The target was the hydrogenase maturation nickel metallochaperone HypA from Butyricicoccus.

Target sequence (residues unprefixed): MHEGAVCREILLIAERAAQQHGIRDITGITLAVGAQSCVNPAQLQFFFEIAKQGTQASHAVLTIEQDDTITGARQEFVRGIEGD

Starting antibody Fv (heavy chain H:, light chain L:, each numbered sequentially): VH: EVQLQESGPSLVKPSQTLSLTCSVTGDSVTSDARSWIRKFPGNKLEYMGYITSLGLTDYHPSLKSRISITRDTSKNQYYLQLNSVTTEDTATYYCASASLDVWGAGTTVTVSS VL: DIVLTQSPATLSVTPGDSVSLSCRASQSVGGDLHWYQQKSHESPRLLIKYASELESGIPSRFSGSGSGTDFTLSINSVETEDFGMYFCQQLFDLPFTFGGGTKLEIK

Structure prediction before any mutation:
Amino acid sequence: MHEGAVCREILLIAERAAQQHGIRDITGITLAVGAQSCVNPAQLQFFFEIAKQGTQASHAVLTIEQDDTITGARQEFVRGIEGD
Amino acid sequence: EVQLQESGPSLVKPSQTLSLTCSVTGDSVTSDARSWIRKFPGNKLEYMGYITSLGLTDYHPSLKSRISITRDTSKNQYYLQLNSVTTEDTATYYCASASLDVWGAGTTVTVSS
Amino acid sequence: DIVLTQSPATLSVTPGDSVSLSCRASQSVGGDLHWYQQKSHESPRLLIKYASELESGIPSRFSGSGSGTDFTLSINSVETEDFGMYFCQQLFDLPFTFGGGTKLEIK
């Protein structure tokens, strides 16, 4: 698992959702991670804080939530975004 | 404009703990992840570790057993603690933003008897 | 650890020359390769981020290229203020690492 790649995907998904809902400034992104995820929360948070700079998410806080009901191969999902 | 400034002792004896402070002005210490980097004699740079906006830390594997990065939001500062120093820890220490676009001026620490 | 090898170690040039500095990674870092300048008694200064993006306030004579393992910093028409150390750095994976540097000096 490479946390930088996960962050770039998170930002892409969040920006698409923001466009669909008329959000110009993303202030929050929630990521759900399953029990089988190899994601390191500190590394993911750090990479996100770098990658968000210069984007619509530059003021966003990434919240990582554990969700043990996630099954299957994909273990990381953007659950939602917040913003103006 | 964000500014970072290191402070702490310039001389530390072997086996002691090196403690440094980074004072942040122009921004909250929690608005960005904050890093510590050091430059050894001979111009070798080493990324030591970070503390995120939410207080999560990670460290260079070779330092993990003796390093701690913490912060105090009321003072708008973050800290480096490096235990059990040796002469090999002699370096200029920098605090920096997560993307390494903003650096402090650096503080030189000599570890010597 | 991802090793970044910079070459040459020293590059001696006359102002006005155009130069290229090389950084080679021991494994792919995608585009997470960044370039810094450090002059004597100064902190490092970010020049290029993500291999090719010029940092705000950096003169346009600086440019970067490459992806994966092979990266280049180019300086078109070197000026006297450009002499100093140049480091590449990867933010792809921990531990984040720097190259050993290239010294750009006056011939």
């Amino acid at each position: 698992m490479h946390e930088g790649a996960v962050c770039r995907e998170i930002l892409l998904i969040a920006e698409r959702a923001a466009q669909q809902h008329g959000i110009r400034d993303i202030t929050g992104i929630t990521l759900a991670v399953g029990a089988q995820s190899c994601v390191n929360p500190a590394q993911l948070q750090f990479f996100f804080e770098i990658a968000k700079q210069g984007t619509q998410a530059s003021h966003a806080v990434l919240t990582i939530e554990q969700d043990d009901t996630i099954t299957g191969a994909r273990q990381e999902f953007v659950r939602g975004i917040e913003g103006d | 404009e964000v500014q970072l400034q290191e402070s702490g002792p310039s001389l530390v004896k072997p086996s002691q703990t090196l403690s440094l402070t980074c004072s942040v002005t122009g921004d909250s210490v929690t608005s960005d992840a904050r890093s510590w980097i050091r430059k050894f004699p001979g111009n070798k740079l080493e990324y030591m570790g970070y503390i995120t906006s939410l207080g999560l830390t990670d460290y260079h594997p070779s330092l993990k057993s003796r390093i701690s990065i913490t912060r105090d939001t009321s003072k708008n500062q973050y800290y480096l603690q490096l235990n059990s120093v040796t002469t090999e820890d002699t370096a200029t220490y920098y605090c920096a933003s997560a993307s390494l676009d903003v650096w402090g001026a650096g503080t030189t620490v000599t570890v010597s008897s | 650890d991802i090793v970044l090898t910079q070459s040459p170690a020293t590059l001696s040039v006359t102002p006005g020359d155009s130069v290229s500095l090389s950084c080679r990674a021991s494994q792919s870092v995608g585009g997470d390769l960044h370039w810094y300048q450090q002059k004597s008694h100064e902190s490092p200064r970010l020049l290029i981020k993500y291999a090719s993006e010029l940092e705000s306030g950096i003169p346009s004579r600086f440019s970067g290229s490459g992806s994966g393992t092979d990266f280049t910093l180019s300086i078109n028409s070197v000026e006297t203020e450009d002499f100093g150390m140049y480091f590449c750095q990867q933010l792809f994976d921990l531990p984040f690492t720097f190259g050993g540097g290239t010294k750009l000096e006056i011939k």

All structures and binding changes described here were predicted by a computational model, and none was measured.

Candidate 1 combined H:L56Q, L:F92K and L:D93S. H:Leu56 had rested on Pro41 and Ala42, L:Phe92 had contacted His2 and hydrogen-bonded to it through its backbone, and L:Asp93 had grazed His2. Scored against the target, the variant showed a predicted loss in affinity, so the starting design remained the baseline. The Pro41 contact and the His2 hydrogen bond disappeared, and either loss could have contributed.

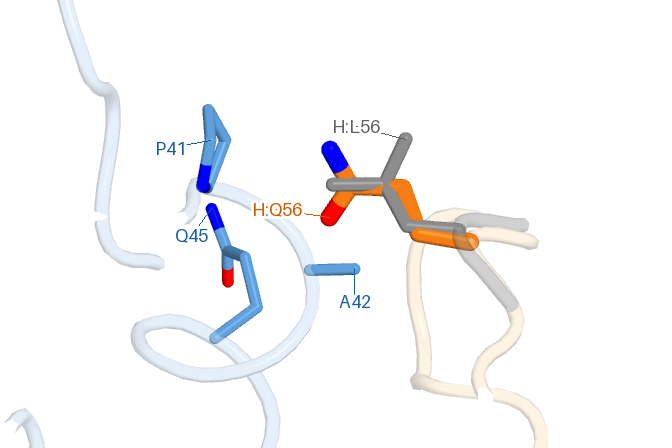
H:L56Q near Pro41, Ala42 and Gln45, with the old side chain gray, the new one orange and target residues blue. Dashes in these pictures mark polar contacts in a single prediction; a bond that most other predictions lack is treated as absent in the text.

Candidate 2 carried H:Y50R, H:L56I and L:L91Y. H:Tyr50 had lain against Ala42 and Phe46 and hydrogen-bonded to the Ala42 and Gln43 backbone. H:Leu56 had met Pro41 and Ala42, and L:Leu91 had brushed Phe47 and Ile50. The set was expected to weaken the complex greatly. No reliable pose emerged, leaving no contacts to explain why.

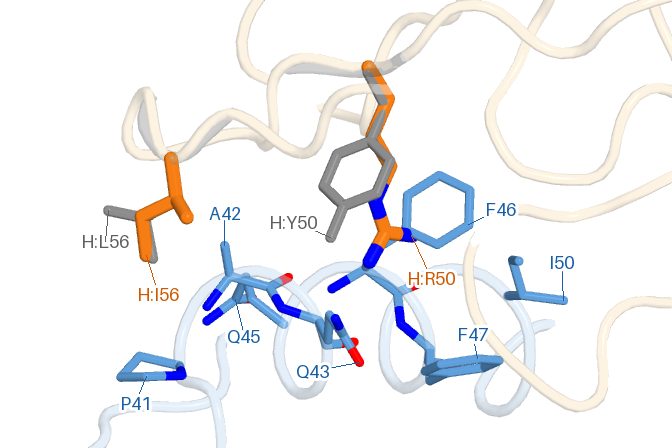
H:Y50R and H:L56I overlaid on the baseline pose, near Pro41, Ala42 and Phe46.

Candidate 3 paired H:T52P with H:L56R. H:Thr52 had sat against Gln45 and Phe46, and H:Leu56 against Pro41 and Ala42. Under this variant, interaction was predicted to be strongly disfavoured. The binder could not be placed with confidence; proline may have distorted the heavy CDR2 loop.

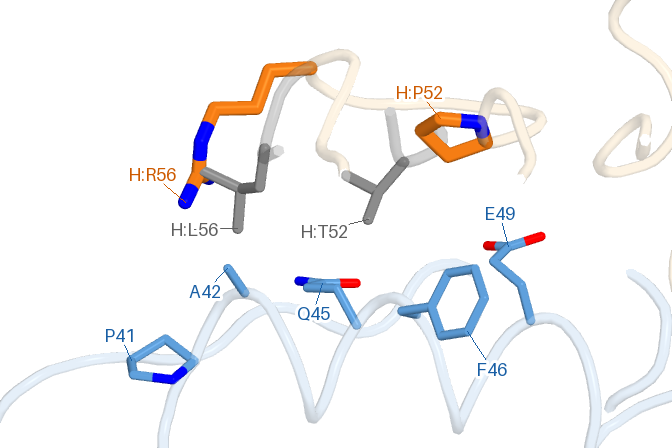
H:T52P and H:L56R with Pro41, Ala42, Gln45 and Phe46.

Candidate 4 introduced H:Y50D, H:S53N and L:L91A. H:Tyr50 had engaged Ala42, Gln43 and Phe46, H:Ser53 had hydrogen-bonded to Glu49, and L:Leu91 had skimmed Phe47 and Ile50. Computed affinity fell sharply. The pose was uncertain, although a carboxylate would plausibly be a poor neighbour for Phe46.

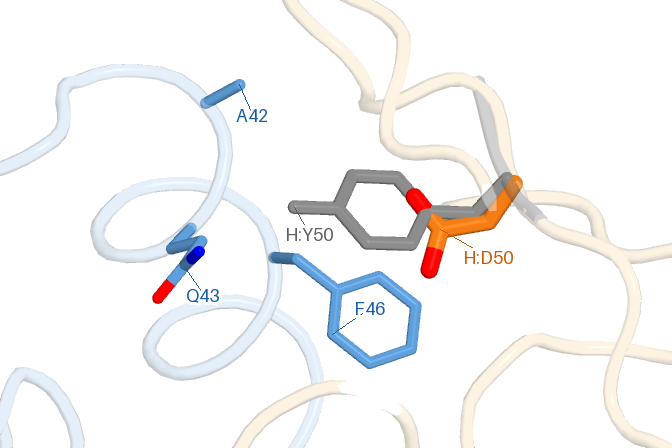
H:Y50D overlaid on the baseline pose, near Ala42, Gln43 and Phe46.

Candidate 5 comprised L:E53Q, L:L91N and L:D93E. L:Glu53 had made no lasting contact, while L:Leu91 had just reached Phe47 and Ile50, and L:Asp93 His2. These mutations were expected to leave the complex about as stable, and were not kept. L:Leu94 and L:Phe96 gained nonpolar contacts, but the mutated residues stayed peripheral, probably explaining the tolerance.

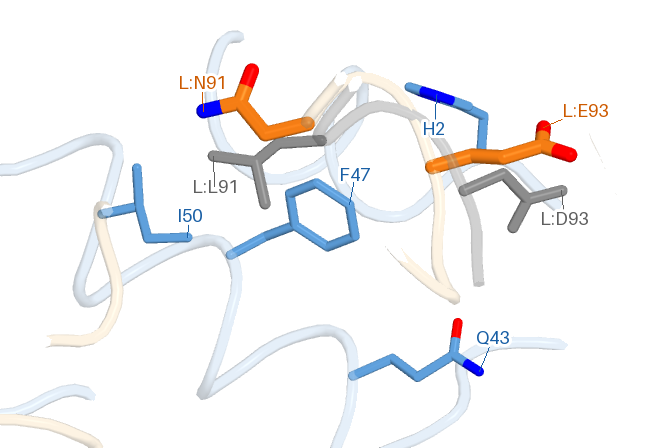
L:L91N and L:D93E with His2, Phe47 and Ile50.

Candidate 6 joined H:L56I to H:S99R. H:Leu56 had covered Pro41 and Ala42, and H:Ser99 had hydrogen-bonded to Gln53. Interaction was predicted to be disfavoured. H:Arg99 lay along Ile50 and Gln53 without that bond, H:Ile56 missed Pro41, and H:Tyr50 lost its packing against Ala42. These losses apparently outweighed new light-chain contacts.

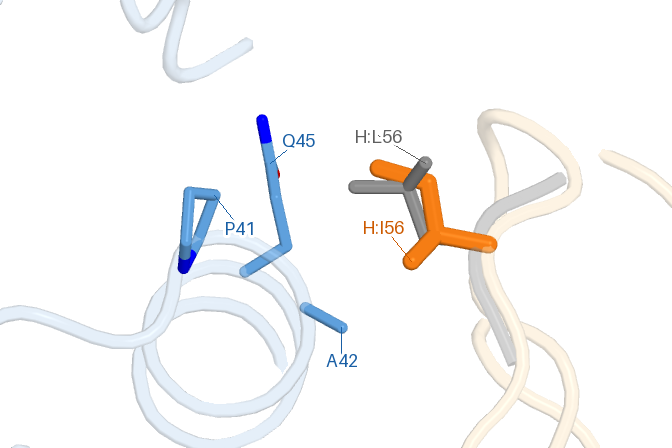
H:L56I beside Pro41, Ala42 and Gln45.

Candidate 7 carried H:Y50F and L:L94P. H:Tyr50 had hydrogen-bonded to the Ala42 and Gln43 backbone, and L:Leu94 had leaned on Gln43. Scored against the target, the variant showed a predicted gain in affinity and became the baseline. H:Phe50 kept the ring contacts with Ala42 and Phe46, and L:Pro94 reached Phe47 as well as Gln43. The hydroxyl seemed dispensable, though neither mutation could be credited alone.

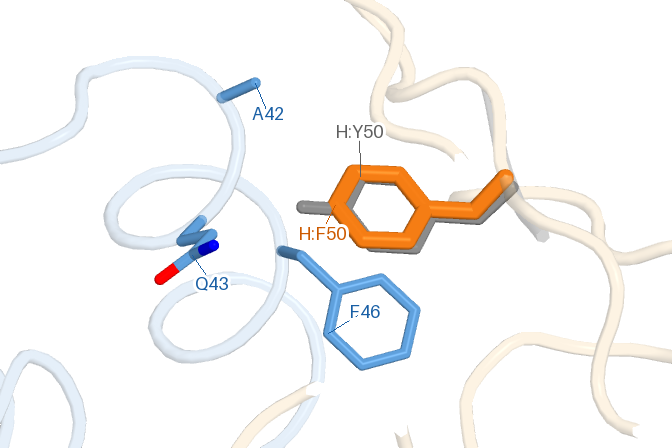
H:Y50F beside Ala42, Gln43 and Phe46.

Candidate 8 combined H:F50I, L:F92W and L:F96E. H:Phe50 had touched Ala42 and Phe46, L:Phe92 had met His2, and L:Phe96 had nestled against Phe46 and Phe47. The set was expected to weaken the complex severely. No dependable pose was found; burying glutamate against aromatic rings was one possible cost.

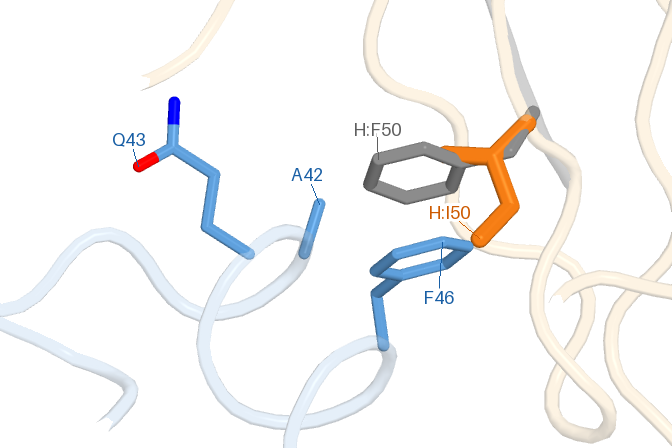
H:F50I overlaid on the baseline pose, near Ala42, Gln43 and Phe46.

Candidate 9 paired H:T52S with L:Y50D. H:Thr52 had contacted Gln45 and Phe46, and L:Tyr50 had grazed Ile50. Under this variant, modelled interaction was heavily disfavoured. H:Ser52 lost Phe46, L:Asp50 made no stable contact, and the backbones of H:Ala33 and H:Ser53 no longer bonded to Glu49. The threonine methyl may have helped seat these loops, but its effect was not isolated.

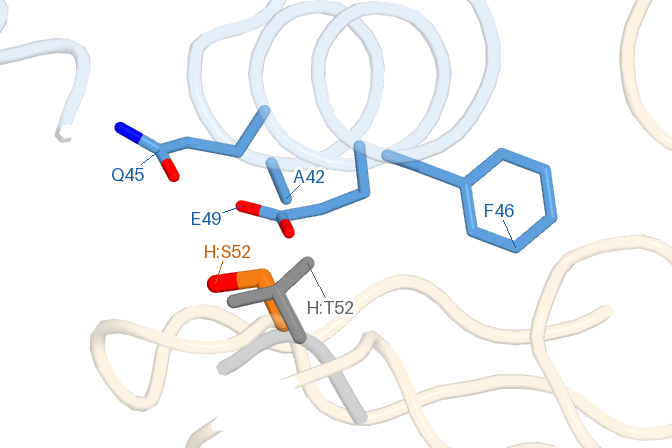
H:T52S with Gln45, Phe46 and Glu49.

Candidate 10 introduced L:F92L and L:D93E. L:Phe92 had rested on His2, while L:Asp93 had lacked a consistent partner. Computed affinity was essentially unchanged, and the baseline stood. L:Leu92 still met His2 and L:Glu93 stayed free, suggesting that this contact needed no aromatic ring.

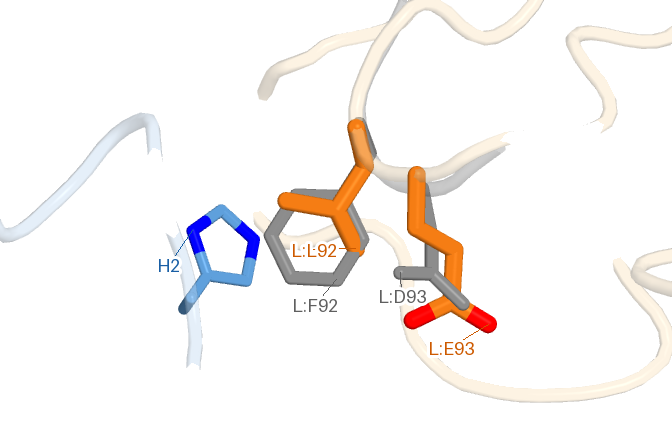
L:F92L and L:D93E near His2.

Candidate 11 comprised H:T52S, H:L54K and L:F96S. H:Thr52 had touched Gln45 and Phe46, H:Leu54 had met Gln45 and Val61, and L:Phe96 had covered Phe46 and Phe47. A much weaker complex was expected. H:Lys54 bonded to the Leu62 backbone, but H:Ser52 hardly reached the target and L:Ser96 disengaged. Both serines gave up Phe46, a likely cost that new contacts elsewhere did not repay.

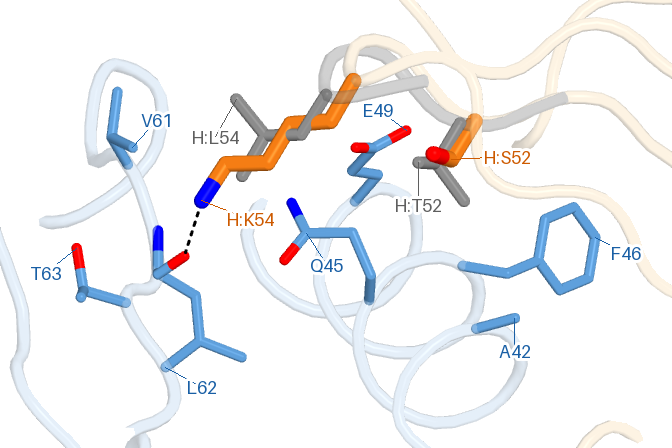
H:L54K and H:T52S with Gln45, Phe46, Val61 and Leu62.

Candidate 12 carried L:L91K and L:F92L. L:Leu91 had brushed Phe46 and Phe47, and L:Phe92 had lain on His2. Interaction was predicted to be disfavoured. L:Leu92 left His2, and both new residues made only glancing contacts. Lysine may have brought charge near Phe47 and Ile50 without compensation.

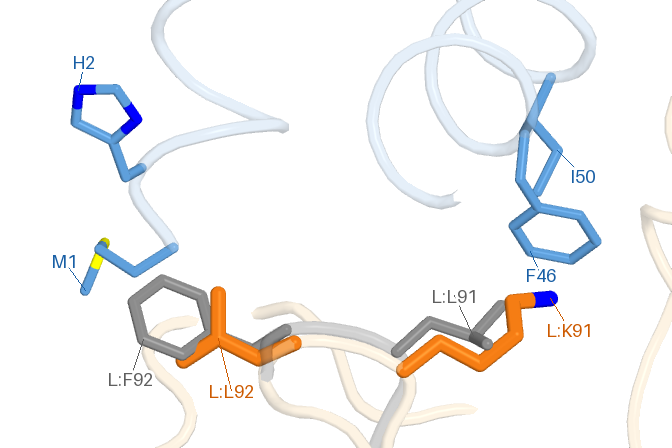
L:F92L and L:L91K with His2, Phe46 and Ile50.

Candidate 13 repeated L:L91K and L:F92L and added L:F96L, where phenylalanine had contacted Phe46 and Phe47. Scored against the target, it showed a predicted gain in affinity and became the baseline. L:Leu96 kept both aromatic partners. L:Leu92 met His2 and Ala5 and formed backbone-to-backbone hydrogen bonds with Glu3 and Gly4, while L:Asp93 bonded to His2. Comparison with candidate 12 isolated L:F96L as the helpful change in this setting, perhaps because the smaller side chain let light CDR3 settle against the target's N-terminus.

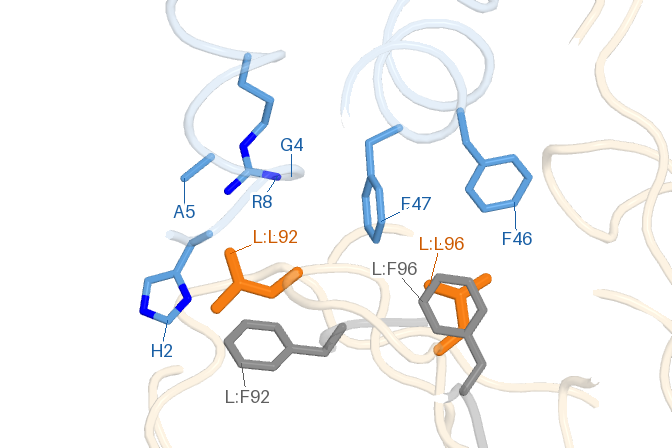
L:F92L and L:F96L with His2, Gly4, Ala5, Phe46 and Phe47.

Candidate 14 combined H:T52N, L:Q27Y and L:P94S. H:Thr52 had sat on Gln45 and Phe46, L:Gln27 had skimmed His2, and L:Pro94 had met Glu3, Gln43 and Phe47. The set was expected to weaken the complex. H:Asn52, L:Tyr27 and L:Ser94 hydrogen-bonded to the Ala42 backbone, His2 and Gln43, respectively. Such bonds compete with water and may not have made up for the lost packing.

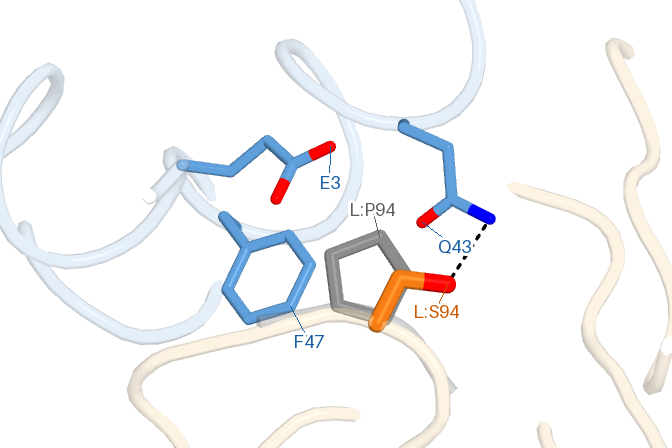
L:P94S beside Glu3, Gln43 and Phe47.

Candidate 15 paired H:T52K with H:S99L. H:Thr52 had contacted Gln45 and Phe46, and H:Ser99 had lightly touched Ile50 and Gln53. Under this variant, modelled interaction was strongly disfavoured. The binder adopted another pose, with H:Lys52 salt-bridged to Glu15 and H:Leu99 against Leu12, Ile13 and Arg16. The long, charged lysine possibly did not fit the original site.

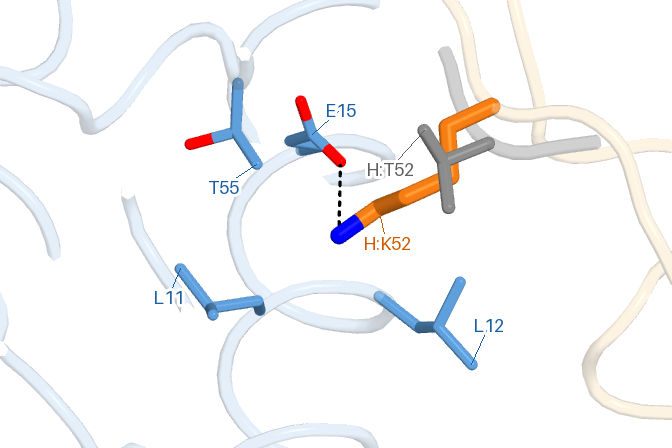
H:T52K near Leu11, Leu12 and Glu15, with the baseline binder overlaid on the new pose.

Candidate 16 introduced H:F50N and H:S99W. H:Phe50 had covered Ala42, Gln43 and Phe46, and H:Ser99 had grazed Ile50 and Gln53. Predicted affinity was about the same, and the pair was not kept. H:Asn50 retained only Phe46, while H:Trp99 lay against Ile50 and Gln53 and bonded to the Ile50 backbone. A gain at one site may have offset a loss at the other.

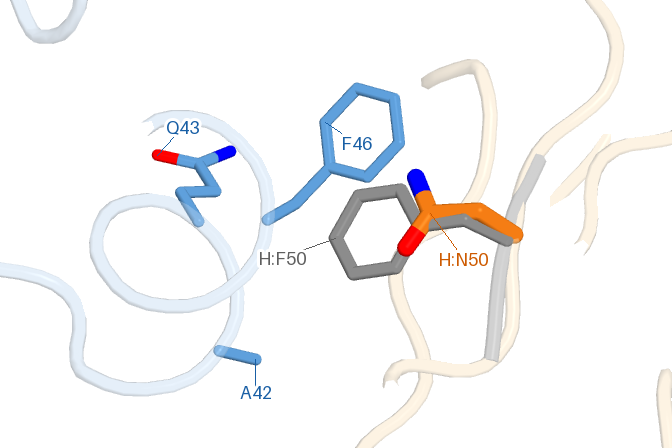
H:F50N beside Ala42, Gln43 and Phe46.

Candidate 17 carried H:D58H and L:D32S. H:Asp58 had hydrogen-bonded to Asn40 and Gln43, and L:Asp32 had formed a salt bridge with Arg8. The pair was expected to weaken the complex greatly. No trustworthy pose remained, suggesting that at least one carboxylate served as an anchor.

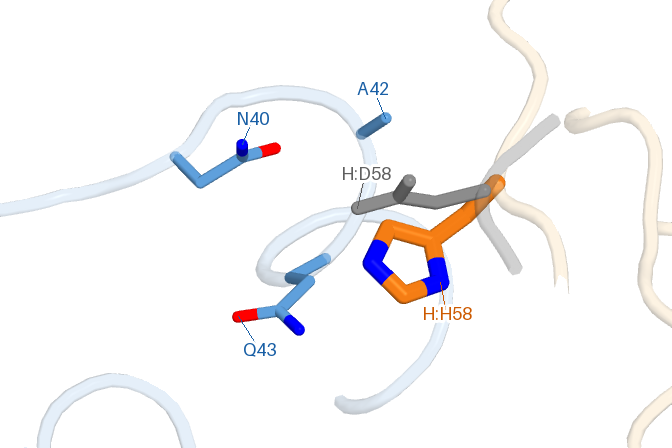
H:D58H with Asn40, Ala42 and Gln43.

Candidate 18 comprised H:D32T, L:D93E and L:P94G. H:Asp32 had sat near the like-charged Glu49, L:Asp93 had bonded to His2 while close to Glu3, and L:Pro94 had touched Glu3, Gln43 and Phe47. Under this variant, interaction was predicted to be favoured, and it became the baseline. Neutral H:Thr32 only brushed Glu49 and Gln53, L:Glu93 held His2 without crowding Glu3, and the L:Gly94 backbone bonded to Glu3. Reduced charge repulsion and the new bond probably helped, in unknown shares.

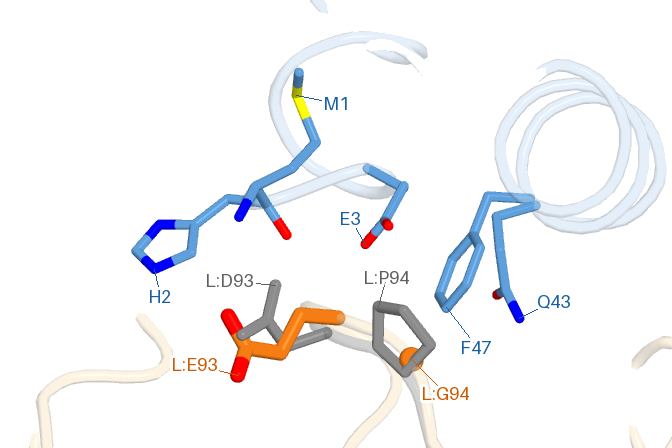
L:D93E and L:P94G with His2, Glu3, Gln43 and Phe47.

Candidate 18 was the best design overall, with far better predicted binding than the start. It carried H:D32T, H:Y50F, L:L91K, L:F92L, L:D93E, L:L94G and L:F96L, and its interface was modelled with confidence.

Final sequence: VH: EVQLQESGPSLVKPSQTLSLTCSVTGDSVTSTARSWIRKFPGNKLEYMGFITSLGLTDYHPSLKSRISITRDTSKNQYYLQLNSVTTEDTATYYCASASLDVWGAGTTVTVSS VL: DIVLTQSPATLSVTPGDSVSLSCRASQSVGGDLHWYQQKSHESPRLLIKYASELESGIPSRFSGSGSGTDFTLSINSVETEDFGMYFCQQKLEGPLTFGGGTKLEIK

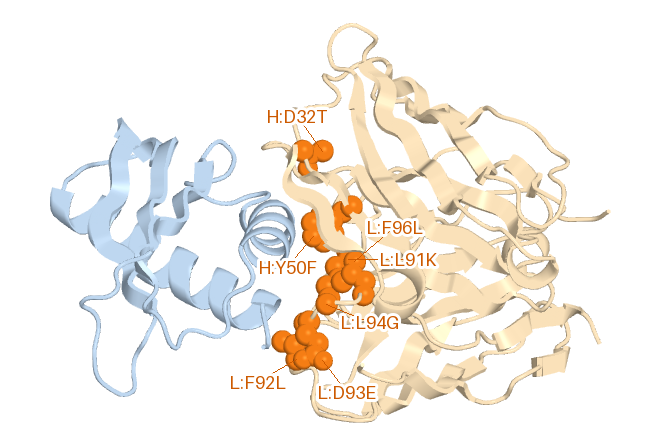
The whole final complex, with the target pale blue, the binder pale orange and side chains that differ from the start as orange spheres.

The predictions favoured close, largely nonpolar cover for the target helix bearing Ala42, Phe46 and Phe47, supplied by H:Ala33, H:Tyr47, H:Phe50, H:Thr52, H:Leu56 and L:Leu96. Leucine outperformed phenylalanine at L:96 alongside L:Lys91 and L:Leu92. Around this core they favoured polar partners: H:Asp58 for Asn40 and Gln43, H:Ser53 and the H:Ala33 backbone for Glu49, and L:Asp32 for Arg8. At the target's N-terminus they favoured backbone hydrogen bonds from L:Leu92 and L:Gly94, with L:Glu93 holding His2.

The predictions argued against charge at H:50, polar residues at L:96, replacing H:Thr52 or H:Leu56, removing H:Asp58 and L:Asp32 together, and probably acidic groups pressed close to Glu3 or Glu49. Those cautions came from combined mutations, so each remained an inference about its position.